The starting design is an antibody Fv that lies across the helices of a bacterial coiled coil domain-containing protein. Every structure described here, and every gain, loss or lack of change in binding, is computed rather than measured.

Target: MSDKELYRQKRQAQLDEWRAEVDKLKARASGASANTQLEMNKKIKSLESKIEEGKAKLSELSDASDDAWESLKDGVESAWDTLKSSVGDAAAKFKK

Starting design: VH: QVQLVQSGAEVKKPGASVKVSCKASGYGFTDYPIHWVRQAPGQGLEWMGRINPNDGDTKYAPRLQDRVTMTRDTSTSTVYMELSSLRSEDTAVYYCARETLFLPNSLEYWGQGTTVTVSS VL: DVVMTQSPLSLPVTLGQPASISCKSSQSLVDDNGFRYLNWFQQRPGQSPRRLIYEAHIRSSGVPDRFSGSGSGTDFTLKISRVEAEDVGVYYCMQDLQLPLTFGQGTRLEIK

Co-folded model of the target and the binder:
Amino acid sequence: MSDKELYRQKRQAQLDEWRAEVDKLKARASGASANTQLEMNKKIKSLESKIEEGKAKLSELSDASDDAWESLKDGVESAWDTLKSSVGDAAAKFKK
Amino acid sequence: QVQLVQSGAEVKKPGASVKVSCKASGYGFTDYPIHWVRQAPGQGLEWMGRINPNDGDTKYAPRLQDRVTMTRDTSTSTVYMELSSLRSEDTAVYYCARETLFLPNSLEYWGQGTTVTVSS
Amino acid sequence: DVVMTQSPLSLPVTLGQPASISCKSSQSLVDDNGFRYLNWFQQRPGQSPRRLIYEAHIRSSGVPDRFSGSGSGTDFTLKISRVEAEDVGVYYCMQDLQLPLTFGQGTRLEIK
Repeated sequence: MSDKELYRQKRQAQLDEWRAEVDKLKARASGASANTQLEMNKKIKSLESKIEEGKAKLSELSDASDDAWESLKDGVESAWDTLKSSVGDAAAKFKK
Repeated sequence: QVQLVQSGAEVKKPGASVKVSCKASGYGFTDYPIHWVRQAPGQGLEWMGRINPNDGDTKYAPRLQDRVTMTRDTSTSTVYMELSSLRSEDTAVYYCARETLFLPNSLEYWGQGTTVTVSS
Repeated sequence: DVVMTQSPLSLPVTLGQPASISCKSSQSLVDDNGFRYLNWFQQRPGQSPRRLIYEAHIRSSGVPDRFSGSGSGTDFTLKISRVEAEDVGVYYCMQDLQLPLTFGQGTRLEIK
């Protein structure tokens, strides 16, 4: 398996896991109090937007030639750093 | 795919210690606390404690806190549960379980279980 | 500690018929945000527990829609609309409001 494909698979698995976690957060939001629901919905919308950005960056990398893909890694890494930070912030906000 | 794979069955004598391992894969190991839950034969489920693999922080059930130790090795994505001064009533299946990220303490994924038998 | 009490402890059911399991807590499991800290697990013979329901009413991924959870406060219910042979096992409720996590005694579901 090529270095590009190993990188892609690892990042795709992370996206899939974060997508699943956001889906659970969405389900939880529907039963929350009104003020909490509004706050959660803002976080969910932000997380979904960042997930879509990560998907787009990863798709661009996946479509690039073996020569070009490494120049796209920095964009993917930046998107992941932003997404990981946002996920951590959201998780910390609703801890008991 | 999230997986928790535990070490094999153990047979111990009273007074000994046992250390059960739980190797995690398919997710970011340090992002999620791991809990341990045991089940004596024909009995219900008893929570033993939780470890946060990020910093090694632990919380133990008060009934067990002077006999249980939980540790982790981030290089192998593995958590350990050690129970000392074993008694016959410690005979049980021991499970590790992972939390849901946005639902702390809700145990979504479980290991296959490790049977520990304590007998003379 | 939060005490969790299930009833019935034994539940024989005819295939295709509904089943209902009650779980009561010694204190409210609902917080100021409206979150309900109640989970349901299924343990098939010889297997690890599997989470069926979280947040009292939300099905975990891959759980059939014949399983539903309801309730609030201190009273919670798991329902199976039409029992199938694969549903044989022990069902546990668990509170995740505070540590230590505590479980109900279990309800053994059997086909009669």

H: and L: mark the antibody's heavy and light chains, and unprefixed residues belong to the target. Numbering is sequential along each chain, not an antibody scheme.

In CDR-H3, H:L101 and H:F102 rest against E21 and A91, while H:R98 forms salt bridges with E17 and E21, and H:E108 with K24. CDR-H1 also meets E17 and E21. On the light chain, L:E55 pairs with R28, and CDR-L1 reaches the target loop around S33.

Round 1. L:Y37 in CDR-L1 leans against K96. What does L:Y37→Q do?

Prediction: The variant is a poorer predicted binder. Glutamine keeps the contact and adds a hydrogen bond to K96, but H:P104 loses K95. The new bond may not repay the loss of the broad aromatic surface.

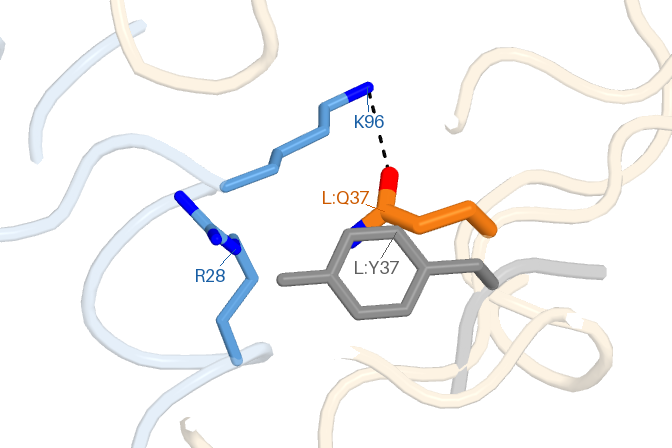
L:Y37→Q near R28 and K96, with the old side chain gray, the new one orange and target residues blue. These views use one predicted model apiece and draw its polar contacts as dashes; the discussion ignores those that don't recur across predictions.

Round 2. L:N33 in CDR-L1 hydrogen-bonds to S33 and T36. How does L:N33→D fare?

Prediction: Predicted binding is about the same, so the starting design remains the incumbent, the best so far. Aspartate keeps the backbone-to-backbone bond with S33 and the bond to T36, and its similar shape probably explains the tie.

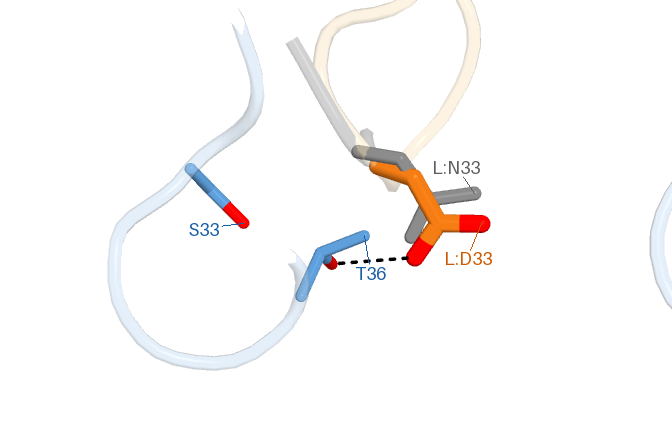
L:N33→D beside S33 and T36.

Round 3. H:L101 touches E21 and A91 and bonds to E21 through its backbone, while L:D32 in CDR-L1 only grazes S33. What follows from H:L101→E with L:D32→Y?

Prediction: The pair is predicted to weaken binding greatly, and no reliable bound structure emerges. A glutamate beside E21 plausibly repels it, though the edits are not separated.

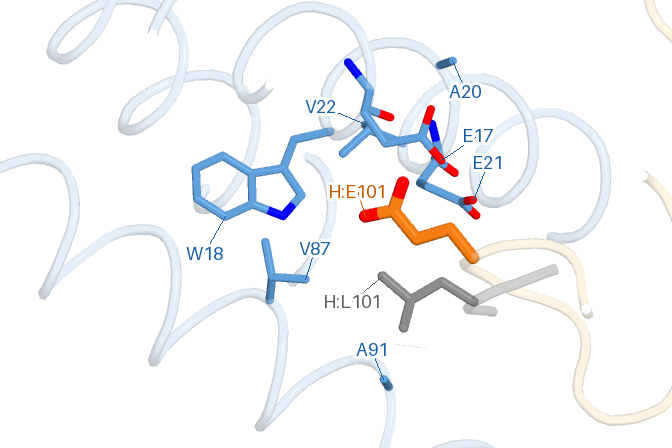
H:L101→E laid onto the earlier design's pose, near W18, E21, V87 and A91.

Round 4. H:D31 in CDR-H1 scarcely reaches K84. What happens with H:D31→F?

Prediction: This edit is predicted to strengthen binding greatly, and the variant becomes the incumbent. The ring settles against W18, K84 and V87. Elsewhere, the H:G28 backbone bonds to E17, and H:F102 and H:P104 reach F94. Phenylalanine probably covers a nonpolar patch, including the lysine's hydrocarbon stem, that a short, charged aspartate cannot use.

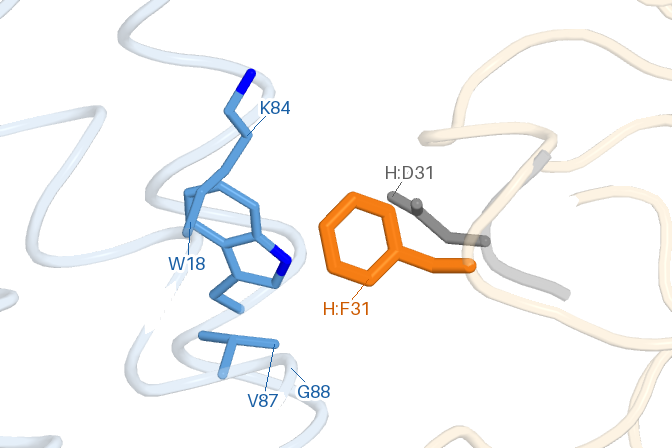
H:D31→F among W18, K84, V87 and G88.

Round 5. H:L101 sits against E21 and A91, and the framework residue L:Y54 against K24. What comes of H:L101→I with L:Y54→F?

Prediction: The result is a far poorer predicted binder than the incumbent. Isoleucine trades A91 for V87, and phenylalanine still meets K24, but H:T100 loses K24 and CDR-H3 loses F94. Branching nearer the backbone may shift the loop, or the tyrosine hydroxyl may matter.

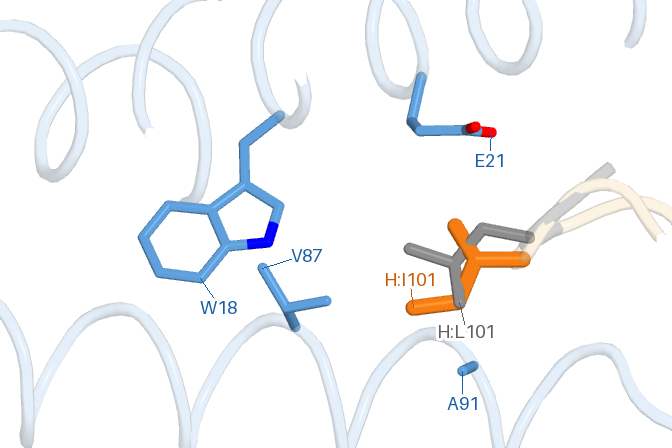
H:L101→I with W18, E21, V87 and A91.

Round 6. What if the same leucine, between E21 and A91, changes alone through H:L101→H?

Prediction: Histidine is predicted to diminish binding sharply, and the antibody cannot be placed with confidence. A flat, polar ring seems ill suited to a space that accommodates leucine.

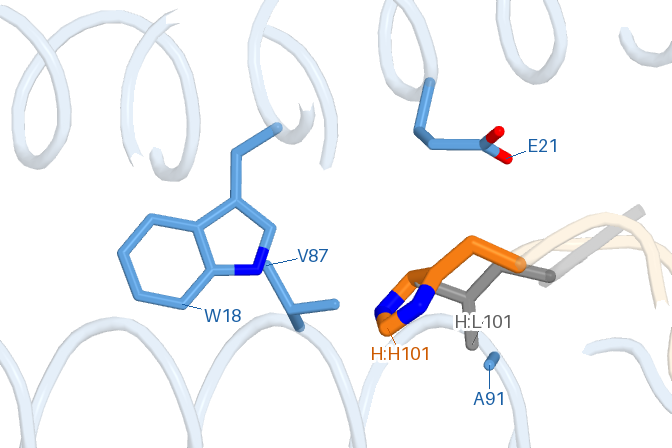
H:L101→H with W18, E21, V87 and A91.

Round 7. H:Y32 in CDR-H1 hydrogen-bonds to E17 and lies against E17 and E21, while L:Y54 contacts K24. What is the effect of H:Y32→F with L:Y54→F?

Prediction: Removing both hydroxyls is predicted to weaken binding severely. H:F32 keeps its packing without the bond to E17, and L:F54 now only brushes K24. L:Y54→F also features in round 5, which makes it a suspect, but neither round isolates it.

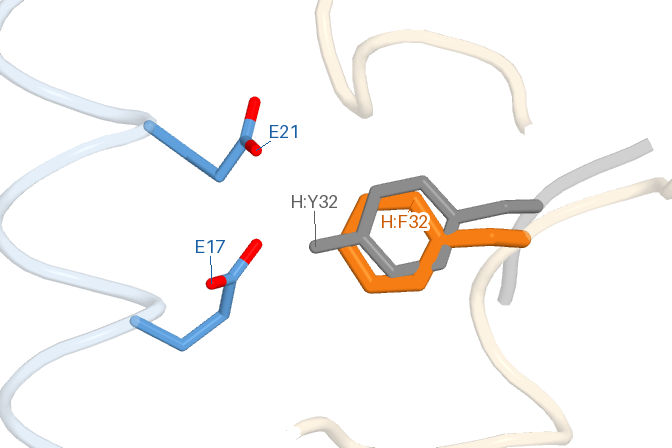
H:Y32→F beside E17 and E21.

Round 8. L:F35 in CDR-L1 nestles among R28, A32, T36 and M40. How does the design respond to L:F35→P?

Prediction: It becomes a much poorer predicted binder, with no trustworthy model of the complex. Proline removes the aromatic surface and constrains the backbone, and either could unsettle this loop.

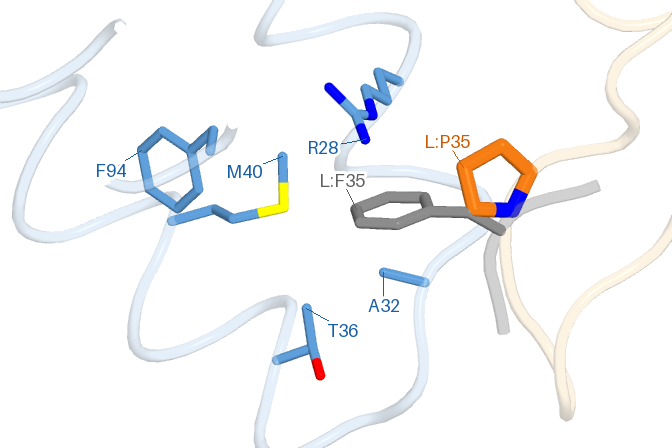
L:F35→P near R28, A32, T36 and M40.

Round 9. In CDR-H3, H:L101 contacts E21 and A91, and H:P104 contacts F94 and K95. What do H:L101→S and H:P104→W do together?

Prediction: They are predicted to diminish binding greatly, and the bound arrangement is uncertain. Serine may leave a gap, or tryptophan may crowd the loop, but there are no dependable contacts to decide between them.

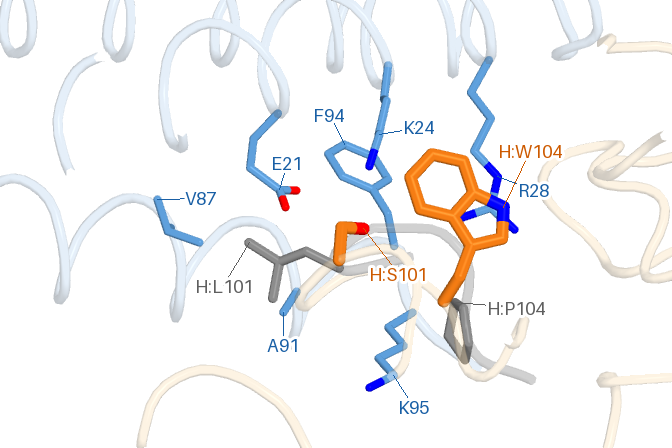
H:L101→S and H:P104→W near E21, A91, F94 and K95.

Round 10. H:Y32 bonds to E17 and rests against E21. Where does H:Y32→G lead?

Prediction: Glycine is predicted to weaken binding. It makes no lasting contact, and neighboring H:F31 loses W18, K84 and V87, suggesting that tyrosine helps position that ring. A regained salt bridge from H:R98 to E17 may cushion the loss.

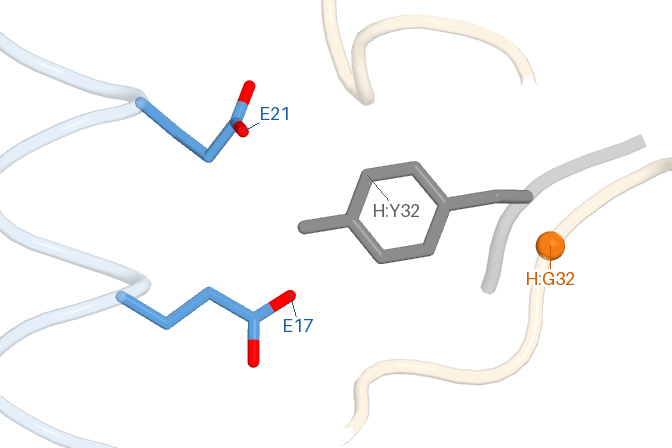
H:Y32→G beside E17 and E21.

Round 11. H:F102 lies against E21, V22, L25, A90, A91 and F94, and its backbone bonds to R28, which H:L103 also touches. How do H:F102→L and H:L103→I fare?

Prediction: They yield a far poorer predicted binder. Isoleucine keeps R28, but the new leucine loses F94 and the backbone bond, while H:L101 slips off A91. The smaller side chain at H:102 may underfill the space between the helices, although both edits could contribute.

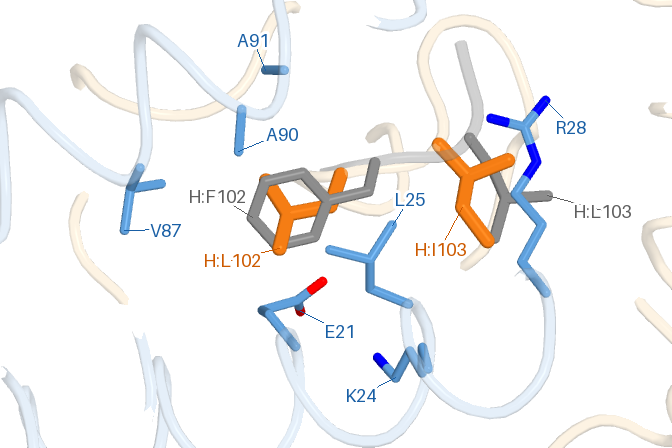
H:F102→L and H:L103→I near E21, L25, R28, A90 and A91.

Round 12. L:F35 touches the positively charged R28 as well as A32, T36 and M40. What does L:F35→E bring?

Prediction: The edit is predicted to diminish binding steeply. Glutamate forms a salt bridge with R28 but gives up the ring's packing, and CDR-H3 loses F94. Together with round 8, this suggests that the site needs broad nonpolar coverage, which a charge pair cannot replace.

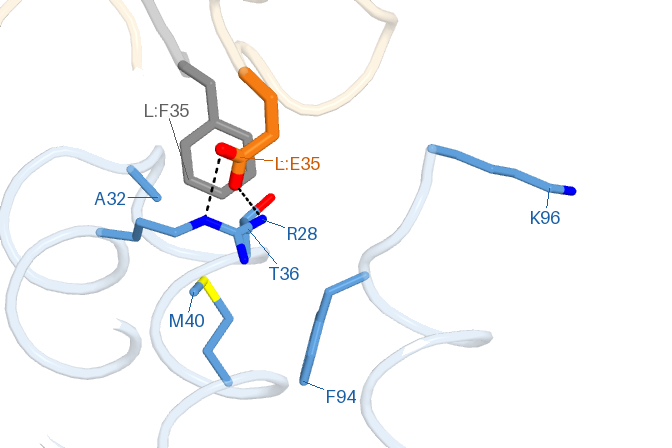
L:F35→E near R28, A32, T36 and M40.

Round 13. H:G28 in CDR-H1 bonds to E17 through its backbone, and H:N52 in CDR-H2 just skims K95. What results from H:G28→A with H:N52→K?

Prediction: This variant is a poorer predicted binder. Alanine touches W18 instead of bonding to E17, H:Y32 also loses E17, and lysine finds no stable partner. Other residues pick up E17, so the contacts give no clear verdict. A displaced CDR-H1 or added positive charge near K95 could be responsible.

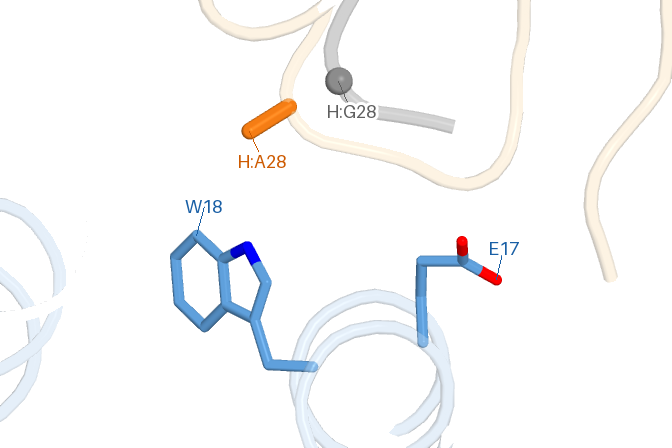
H:G28→A beside E17 and W18.

Round 14. H:Y32 engages E17 and E21, while H:R98 forms a salt bridge with E21 but sits near the like-charged K24. What about H:Y32→N with H:R98→K?

Prediction: The combination is predicted to weaken binding drastically. Neither replacement holds a contact with the target, and H:F31 loses V87. Lysine preserves the charge, so the shorter side chains may simply lack the reach or geometry to engage the glutamates.

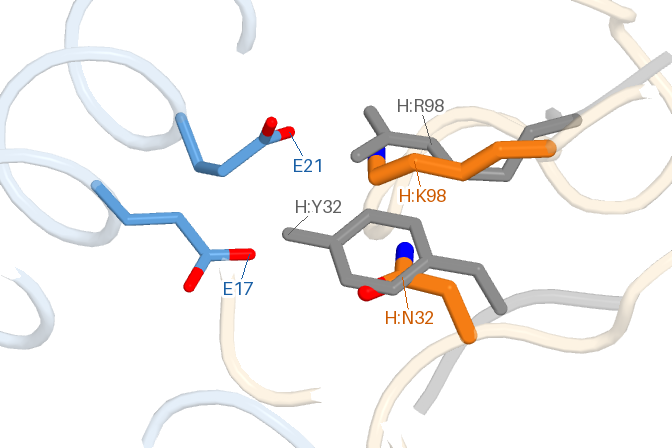
H:Y32→N and H:R98→K beside E17 and E21.

Round 15. H:L103 rests on R28, and H:P104 on F94 and K95. What happens with H:L103→I and H:P104→A?

Prediction: The pair is predicted to boost binding, and both edits join H:D31→F in the incumbent. Isoleucine stays on R28, while alanine touches K95 and K96 and makes a backbone-to-backbone hydrogen bond with K96. K95 also gains a salt bridge to H:E99 and a bond to the H:T100 backbone, though H:F102 loses its bond to R28. Replacing proline frees a backbone NH and may let the loop fit the target's tail, but neither edit is tested alone.

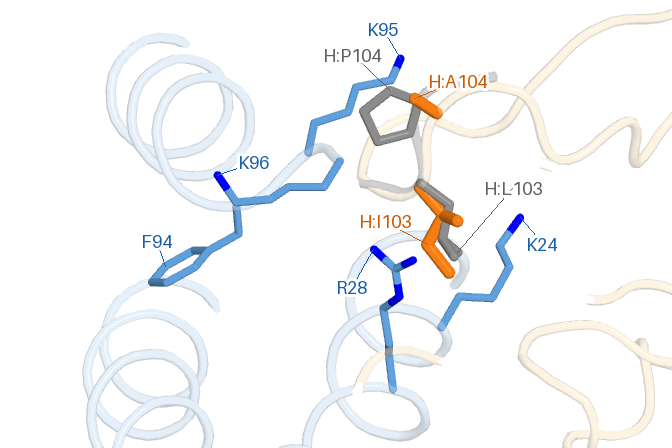
H:L103→I and H:P104→A near R28, F94, K95 and K96.

Round 16. H:I103 now contacts R28, and H:A104 lies against K95 and K96. How do H:I103→D and H:A104→Y compare?

Prediction: They make a much poorer predicted binder than the incumbent. Aspartate adds a salt bridge to R28, but tyrosine keeps only K95, and L:F35 also loses a contact with K96. The bulky ring may push the tail away, and partly burying aspartate may cost more than its bridge returns.

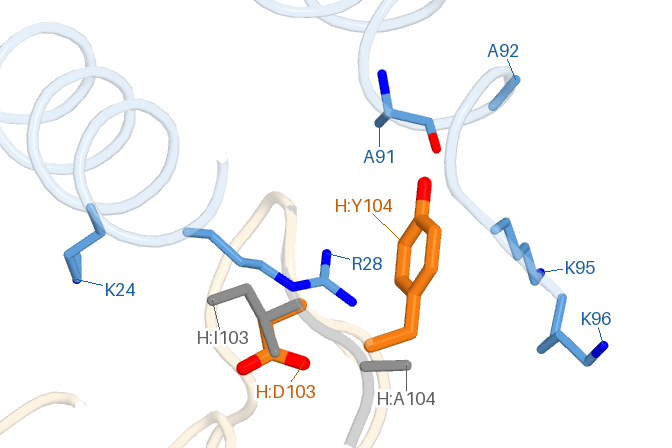
H:I103→D and H:A104→Y near K24, R28, K95 and K96.

Round 17. L:N33 bonds to S33 and T36, whereas L:D96 in CDR-L3 has no persistent target contact. What comes of L:N33→D with L:D96→T?

Prediction: These edits are predicted to strengthen binding, and both are kept. L:D33 retains S33 and T36 and forms a salt bridge with the target's K96, as does L:D31, while L:T96 stays unengaged. L:N33→D alone is neutral in round 2, so the altered CDR-H3 may have brought K96 within reach, or removing L:D96 may free that lysine for CDR-L1.

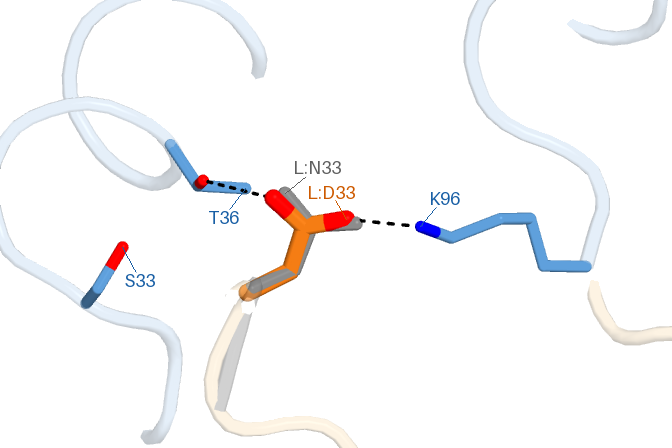
L:N33→D with S33, T36 and K96.

The best design overall is that of round 17, a far better predicted binder than the start, with a confidently modelled interface. It carries H:D31→F, H:L103→I, H:P104→A, L:N33→D and L:D96→T.

Final design: VH: QVQLVQSGAEVKKPGASVKVSCKASGYGFTFYPIHWVRQAPGQGLEWMGRINPNDGDTKYAPRLQDRVTMTRDTSTSTVYMELSSLRSEDTAVYYCARETLFIANSLEYWGQGTTVTVSS VL: DVVMTQSPLSLPVTLGQPASISCKSSQSLVDDDGFRYLNWFQQRPGQSPRRLIYEAHIRSSGVPDRFSGSGSGTDFTLKISRVEAEDVGVYYCMQTLQLPLTFGQGTRLEIK

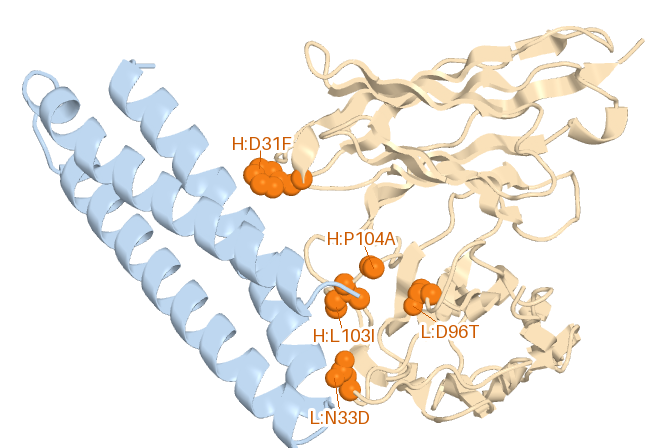
The final complex, with the target pale blue, the binder pale orange and side chains that differ from the start as orange spheres.

Against this target, the predictions favor well-fitted nonpolar side chains along the helices. Single edits support phenylalanine at H:31 beside W18 and K84, leucine at H:101 by E21 and V87, and phenylalanine at L:35 over R28, A32, T36 and M40. They also support tyrosines at H:32, facing E17 and E21, and at L:37, against K96. Paired edits argue less firmly for keeping H:F102 between the helices, H:R98 on E21, H:G28 by E17 and L:Y54 on K24.

Toward the target's tail, the predictions favor a small residue at H:104 next to a nonpolar H:103, with acidic partners for K95 and K96 at H:99, L:31 and L:33, in a design with neutral threonine at L:96. They disfavor polar residues at H:101, designs with bulky rings at H:104, and giving up broad packing for a lone salt bridge or hydrogen bond.